# Designing a minibinder against an actinomycete DUF3885 protein

The target is a DUF3885 domain-containing protein from Actinomycetes, and the sequence here may be just one domain of it. The site spans several strands and their neighbouring loops and helices, mixing hydrophobic and charged side chains.

Target sequence: MSERWNANWPGGPPVAHELKSTFHDRWVRFHSLYDSKRHPENEAEYQTLLHRHDLTMREMFPEADVYVITTVFTGSADEPRTLQDPTPLKLNPEARRWAVLTEDLPGGDDFRVYAHLYAARRRLNAGAFDLLLRAVADEKPIDVLVADVEFRRVYHPYDGGADCLLESPEARDKLKAAHPHWLSPHSHGL

Starting minibinder, 64 residues: NKKEKQVEAYQKSFDEEEEEYEKALKELLEKEKDAETKEKIDNLLADFSQYKKYFQMVLKAILQ

The predicted pose of the binder on its target:
């Protein structure tokens, strides 16, 4: 699993903001709501947000066989036994720890944090990820990546949109062209 | 203790800079007329929102 990741994302750990920065020419961003609105205010807007995520993921993952990766942050490299906030694991049941990354803040060793990445292999069925995506839209403390089983494509939903990482600039351009109205409202993406 | 006070200082500094940064970007977005520049500002706002969430999760974990 890690070898396939490294082959597709050399020098890019499975962290959305690092992937987007390192592989900018393979990246496209879609907004979830009209006019870059970030937070749904009613059920109709939740349905718009869920629909856009669903269409994008169906296009990115046509075989519908994905890894869902959620992250748990702790102060120890040891696998956590209990969590103060179990939300990331509850929304990704059957997930197993796949990797452990370090995150360091200024201030030395006392400010070292470990990101425990939990992966579950899941089917991309209509509505299967609705609870997870609603949690992301509601700004719950959860960080989510969705990847195909070969780790060629990565989808990062966040509040207000999603970052899509494709295997090449050409694949990115094809996806971008499919949804010009979901790009920035200020872009002439035409 | 010292660690808790340092975390509180990080949180306070972040909250102050966050509010100022987002306000400034939203004001620039409202006034800006160039489409490419507006798109860049939108991307900065979205990136910052993601960073805020990530930072809060990391900071909370330091005290555990």
């Amino acid at each position: 699993m890690s070898e396939r990741w490294n082959a597709n994302w050399p020098g890019g750990p499975p962290v959305a903001h690092e992937l987007k920065s390192t592989f900018h020419d393979r990246w496209v961003r879609f907004h979830s709501l009209y006019d870059s609105k970030r937070h749904p205010e009613n059920e109709a807007e939740y349905q718009t947000l869920l629909h856009r995520h669903d269409l994008t993921m169906r296009e990115m993952f046509p075989e519908a066989d994905v890894y869902v990766i959620t992250t748990v942050f702790t102060g120890s490299a040891d696998e956590p036994r209990t969590l103060q906030d179990p939300t990331p694991l509850k929304l990704n049941p059957e997930a197993r720890r796949w990797a452990v990354l370090t995150e360091d803040l200024p201030g030395g060793d006392d400010f070292r944090v470990y990101a425990h990445l939990y992966a579950a292999r899941r089917r991309l069925n209509a509505g299967a990820f609705d609870l997870l995506l609603r949690a992301v839209a509601d700004e719950k403390p959860i960080d989510v990546l969705v990847a195909d089983v070969e780790f060629r494509r990565v989808y990062h939903p966040y509040d207000g949109g999603a970052d899509c990482l494709l295997e090449s600039p050409e694949a990115r351009d094809k996806l971008k062209a499919a949804h010009p109205h979901w790009l920035s409202p200020h872009s002439h993406g035409l | 203790n010292k660690k808790e006070k340092q975390v509180e200082a990080y949180q306070k500094s972040f909250d102050e800079e966050e509010e100022e940064y987002e306000k400034a970007l939203k004001e620039l977005l409202e006034k800006e007329k160039d489409a490419e520049t507006k798109e860049k500002i939108d991307n900065l706002l979205a990136d910052f929102s993601q960073y805020k969430k990530y930072f809060q999760m990391v900071l909370k974990a330091i005290l555990q």

The binder meets the site with two helices, chiefly the second. Every structure and outcome here is computed rather than measured.

Mutant 1. The predicted verdict on Y54N, A61S and I62V together is worse binding than the start. Binder Tyr54 originally lies against target Val15, His17 and Phe73 and hydrogen-bonds to Glu103, while binder Ala61 and Ile62 cover a patch including target Phe73, Leu105 and Phe111. The mutant cannot be placed reliably, but its smaller or more polar side chains plausibly cover this surface less well.

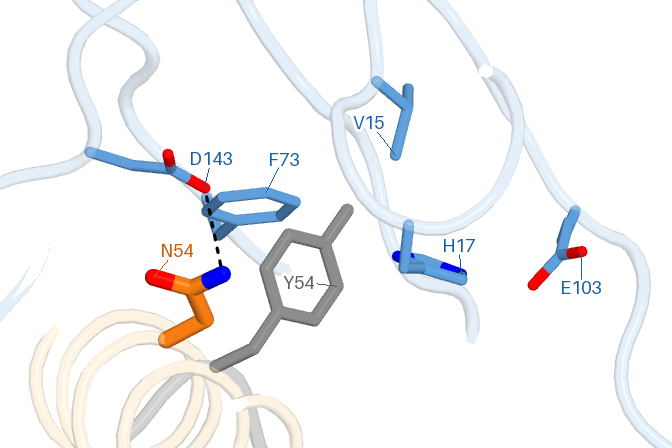
Y54N near target Val15, His17, Phe73 and Glu103, with the old side chain gray, the new one orange and target residues blue. The close-ups each come from a single predicted structure, whose polar contacts are dashed; some don't hold up in repeat predictions, and the text doesn't count them.

Mutant 2. Set against the start, the L29M, K38L and Q50L mutant is computed to bind far less well. Binder Leu29 and Lys38 originally touch target His186, and binder Gln50 sits against target His156 and Tyr158 while hydrogen-bonding to Asp163. Leucine cannot make that bond, although three swaps and no dependable pose leave the cause open.

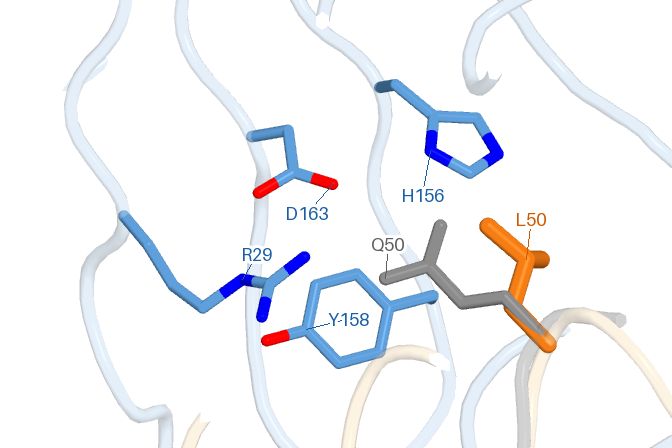
Q50L laid onto the earlier design's pose, with target Arg29, His156, Tyr158 and Asp163.

Mutant 3. Versus the start, the A35T and D47W mutant is predicted to be the weaker binder. Binder Ala35 only grazes the target, whereas Asp47 forms salt bridges with target Lys20 and Arg29. Losing that charge pairing is the likelier cause, though the mutant's placement is uncertain.

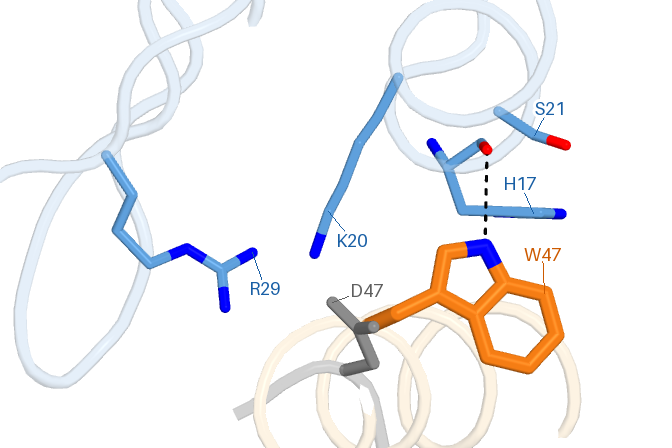
D47W beside target His17, Lys20, Ser21 and Arg29.

Mutant 4. With E39T, modelled target engagement is comparable to the start. Binder Thr39 keeps the glutamate's contact with target Ser184 and adds a hydrogen bond to it, which may merely replace one with water. The start remains the best design so far.

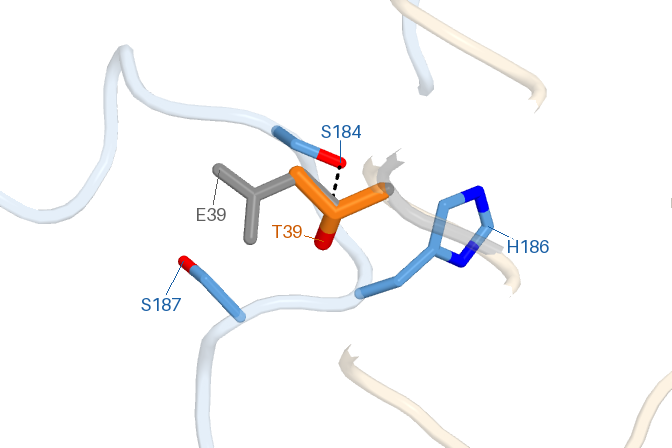
E39T beside target Ser184, His186 and Ser187.

Mutant 5. What Y10F and A61I are expected to do to binding is weaken it greatly. Binder Tyr10 hydrogen-bonds to the backbone of target Pro106, and phenylalanine lacks its hydroxyl. Binder Ala61 fits against target Phe73, Thr74 and Val113, where isoleucine may be too bulky. Either swap could matter, and no trustworthy pose emerges.

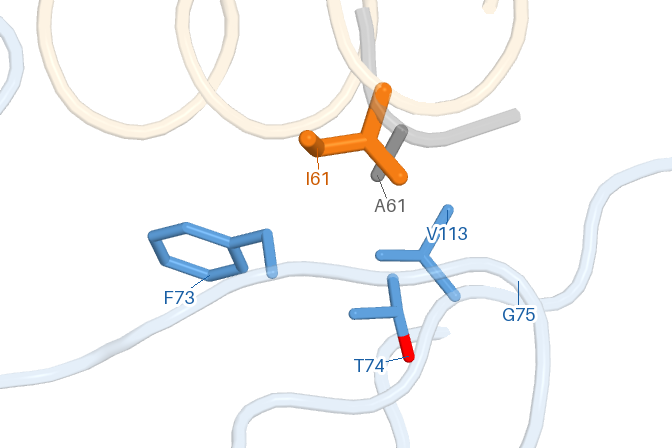
A61I among target Phe73, Thr74, Gly75 and Val113.

Mutant 6. The predicted change in binding for V58K is an increase. Binder Val58 rests on target Phe73, Leu105 and Val113. Lysine keeps those contacts and adds a salt bridge to target Glu103, so its long hydrocarbon stem and charged tip appear to suit a greasy patch with an acidic rim. Elsewhere, binder Tyr54 gains hydrogen bonds to target Asp143 and His156, while binder Lys3, Ser49 and Gln50 lose hydrogen bonds. V58K is carried forward.

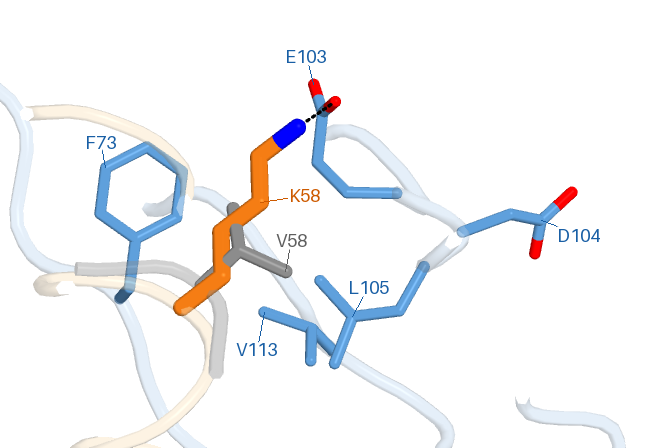
V58K among target Phe73, Glu103, Leu105 and Val113.

Mutant 7. For K38R, A46D and Y54L, the computed verdict is improved binding. Binder Arg38 adds a hydrogen bond to target His186. Binder Asp46, where alanine simply touched target Tyr158, hydrogen-bonds to that ring's residue and forms a salt bridge with the target's own Arg38. Binder Leu54 gives up the tyrosine's hydrogen bonds and nestles against target Phe73 and Asp143. No single swap can be credited, and all three are kept.

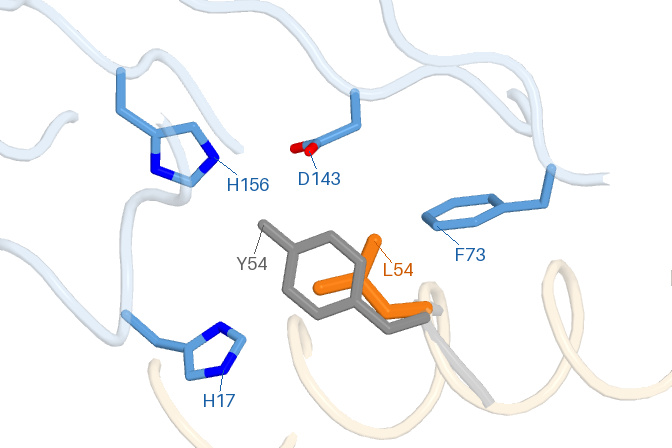
Y54L beside target His17, Phe73, Asp143 and His156.

Mutant 8. Set against the best design so far, Q6K is indistinguishable in predicted binding. Binder Lys6 retains the glutamine's contact with target Phe111 and adds a salt bridge to Asp110. An ion pair on a loop may be too exposed to water to contribute much, and the swap is not kept.

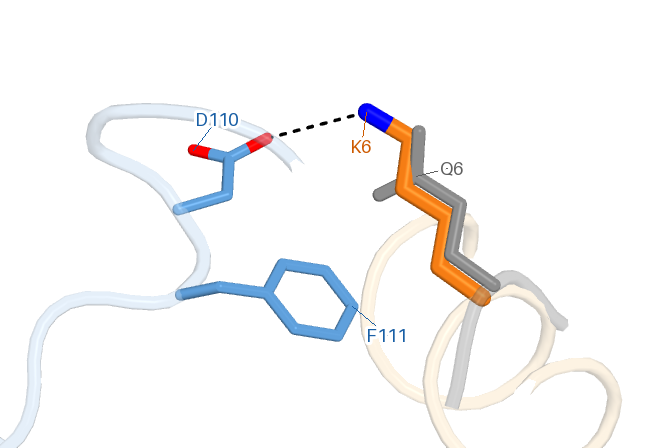
Q6K beside target Asp110 and Phe111.

Mutant 9. Versus the best design so far, L45D is expected to be an equally good binder. Binder Leu45 only brushes target Arg38, whereas aspartate forms a salt bridge with it. Binder Asp46 already pairs with that arginine, so another acid may be redundant. Leu45 stays.

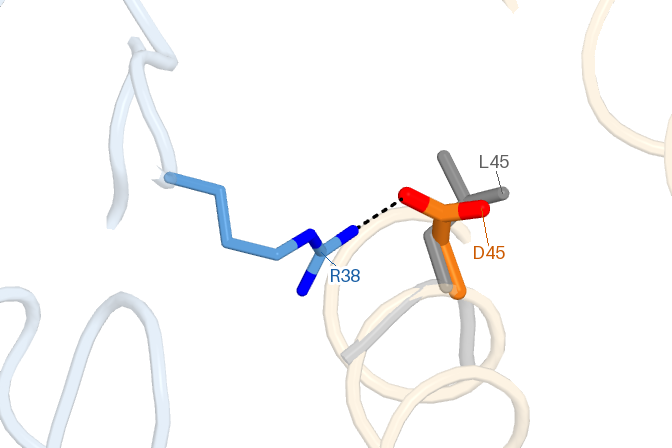
L45D beside target Arg38.

Mutant 10. With R38N, predicted engagement is comparable to the best design so far. Binder Asn38 still touches target His186 but loses the arginine's hydrogen bond, suggesting that this bond matters little. The swap is not adopted.

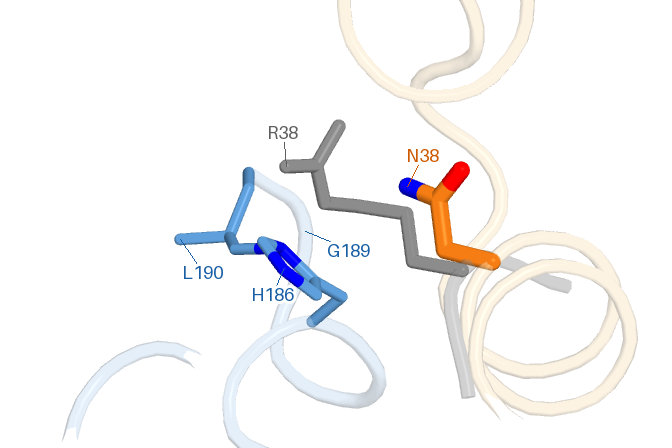
R38N near target His186, Gly189 and Leu190.

Mutant 11. What Y51F and K58E do to modelled binding is weaken it sharply. Binder Tyr51 hardly reaches target Pro106, while binder Lys58 pairs with target Glu103. Glutamate would turn that attraction into repulsion. This is the natural suspect, but the mutant has no reliable pose and Y51F cannot be excluded.

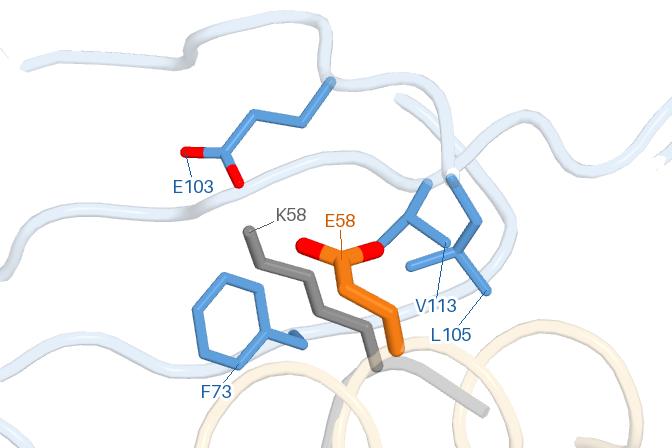
K58E laid onto the earlier design's pose, with target Phe73, Glu103, Leu105 and Val113.

Mutant 12. The computed change in binding for N43W and D47E is a large decrease. Binder Asn43 originally makes a backbone hydrogen bond to target Arg29. In the mutant the pose shifts, and Trp43 lies against target Lys20, Ser21, His24, Trp27 and Leu190. Binder Glu47 hydrogen-bonds to target Ser21, and the salt bridges to target Lys20 and Arg29 pass to binder Asp46. The larger side chains may gain contacts at the cost of the overall fit.

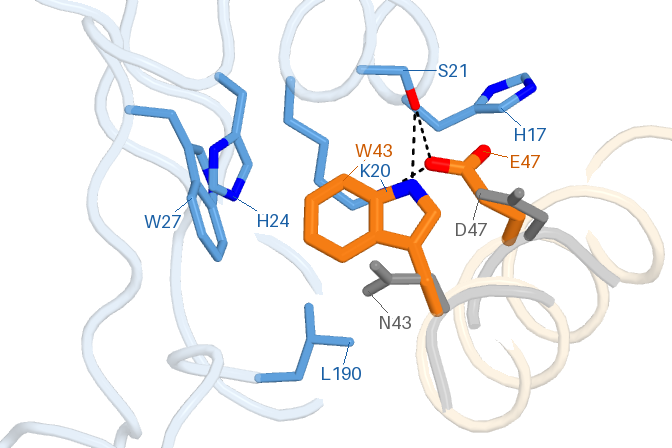
N43W and D47E, with the old binder laid onto the new pose, near target Lys20, Ser21, His24 and Trp27.

Mutant 13. For L54R, the predicted verdict is steady binding. Binder Arg54 keeps the leucine's contact with target Phe73 and forms salt bridges with Glu103 and Asp143. The cost of stripping water from these charges, or lost contacts such as binder Ser49's hydrogen bond to target Asp159, may offset the gain. Leu54 stays.

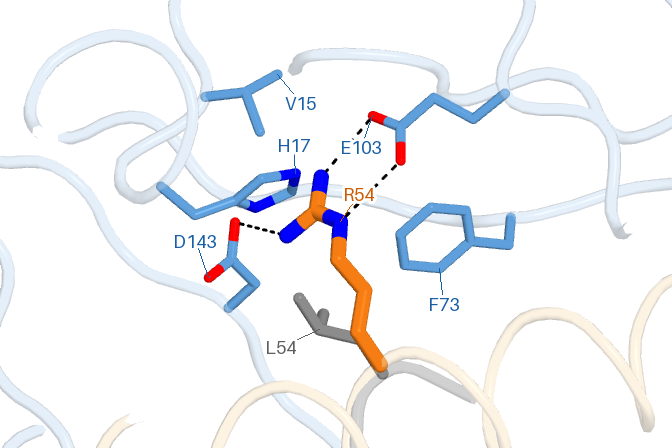
L54R among target His17, Phe73, Glu103 and Asp143.

Mutant 14. Set against the best design so far, the V7F and N43F mutant shows inferior predicted binding. Binder Val7 touches target Phe111, but Phe7 finds no lasting partner. Binder Phe43 occupies the same patch as Trp43 did, and binder Asp42 again loses contact with target Ser36 and Pro185. This suggests that large rings at position 43 disturb the helix's seating, though neither is tested alone.

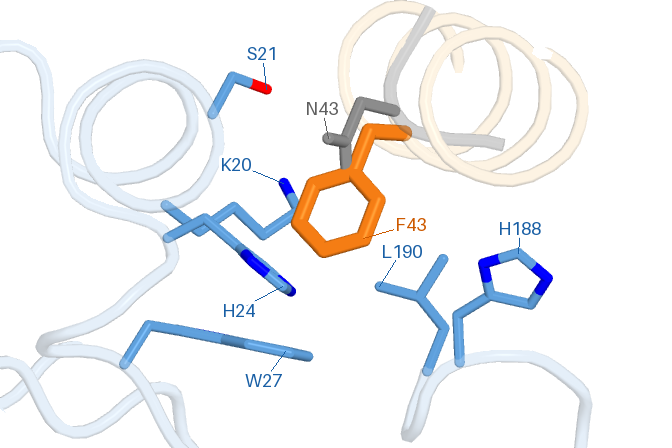
N43F, with the old binder laid onto the new pose, near target Lys20, His24, Trp27 and Leu190.

Mutant 15. Versus the best design so far, M57L is modelled as an equally good binder. Binder Leu57 keeps the methionine's contacts with target Phe73 and Pro141 but loses Ile142. Either hydrophobic side chain seems adequate, and Met57 stays.

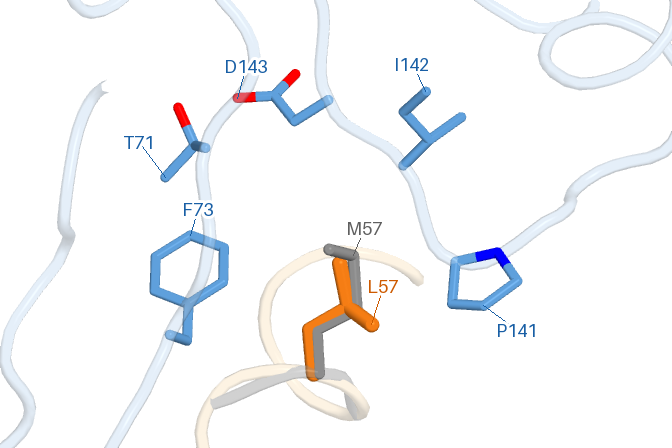
M57L among target Phe73, Pro141 and Ile142.

Mutant 16. With K26F and D42V, predicted engagement improves on the best design so far. Binder position 26 has no persistent target contact before or after. Binder Val42 loses the aspartate's hydrogen bond to target Ser36 but stays against Pro185, whose ring may prefer a nonpolar neighbour. Binder Glu39 now also touches that proline, and binder Ala61 gains a backbone-to-backbone hydrogen bond with target Gly75. The contacts do not clearly explain the gain. Both swaps are kept.

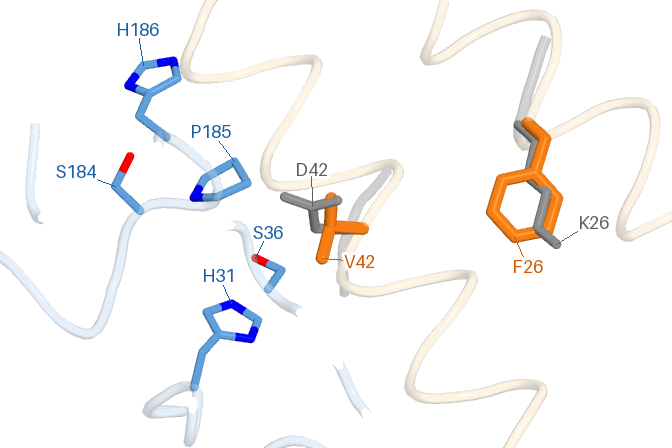
D42V and K26F, with target His31, Ser36, Pro185 and His186.

The best design overall is mutant 16, carrying K26F, K38R, D42V, A46D, Y54L and V58K. It is predicted to bind far better than the start, with a confidently modelled interface.

Final sequence: NKKEKQVEAYQKSFDEEEEEYEKALFELLEKEKDAETREKIVNLLDDFSQYKKLFQMKLKAILQ

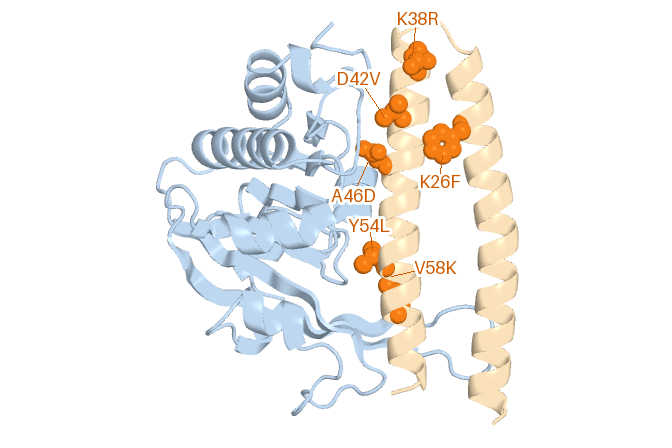
The whole final complex, with the target pale blue, the binder pale orange and side chains that differ from the start as orange spheres.

## What this target wants from a binder

The predictions favor a second helix that covers target Phe73, Leu105, Phe111 and Val113, using hydrophobic side chains at binder positions 57 and 62 and a small one at 61. Lysine at 58, which covers this patch and reaches target Glu103, is the only swap to improve predicted binding on its own. Binder position 54 accepts leucine or arginine, both touching target Phe73.

Earlier in that helix, the favored design pairs binder Asp47 with target Lys20 and Arg29, sets binder Asp46 and Gln50 against target Tyr158, and puts binder Val42 on target Pro185. From the first helix, binder Gln6, Val7 and Tyr10 hold the target loop around Phe111.

The predictions argue against an acid at binder position 58, large rings at 43, bulk at 61, and replacing Asp47, Gln50 or Tyr10, although each warning rests on combined swaps. Extra salt bridges or hydrogen bonds at positions 6, 39, 45 and 54 leave predicted binding about the same, so a new polar contact alone is no assurance of a better design.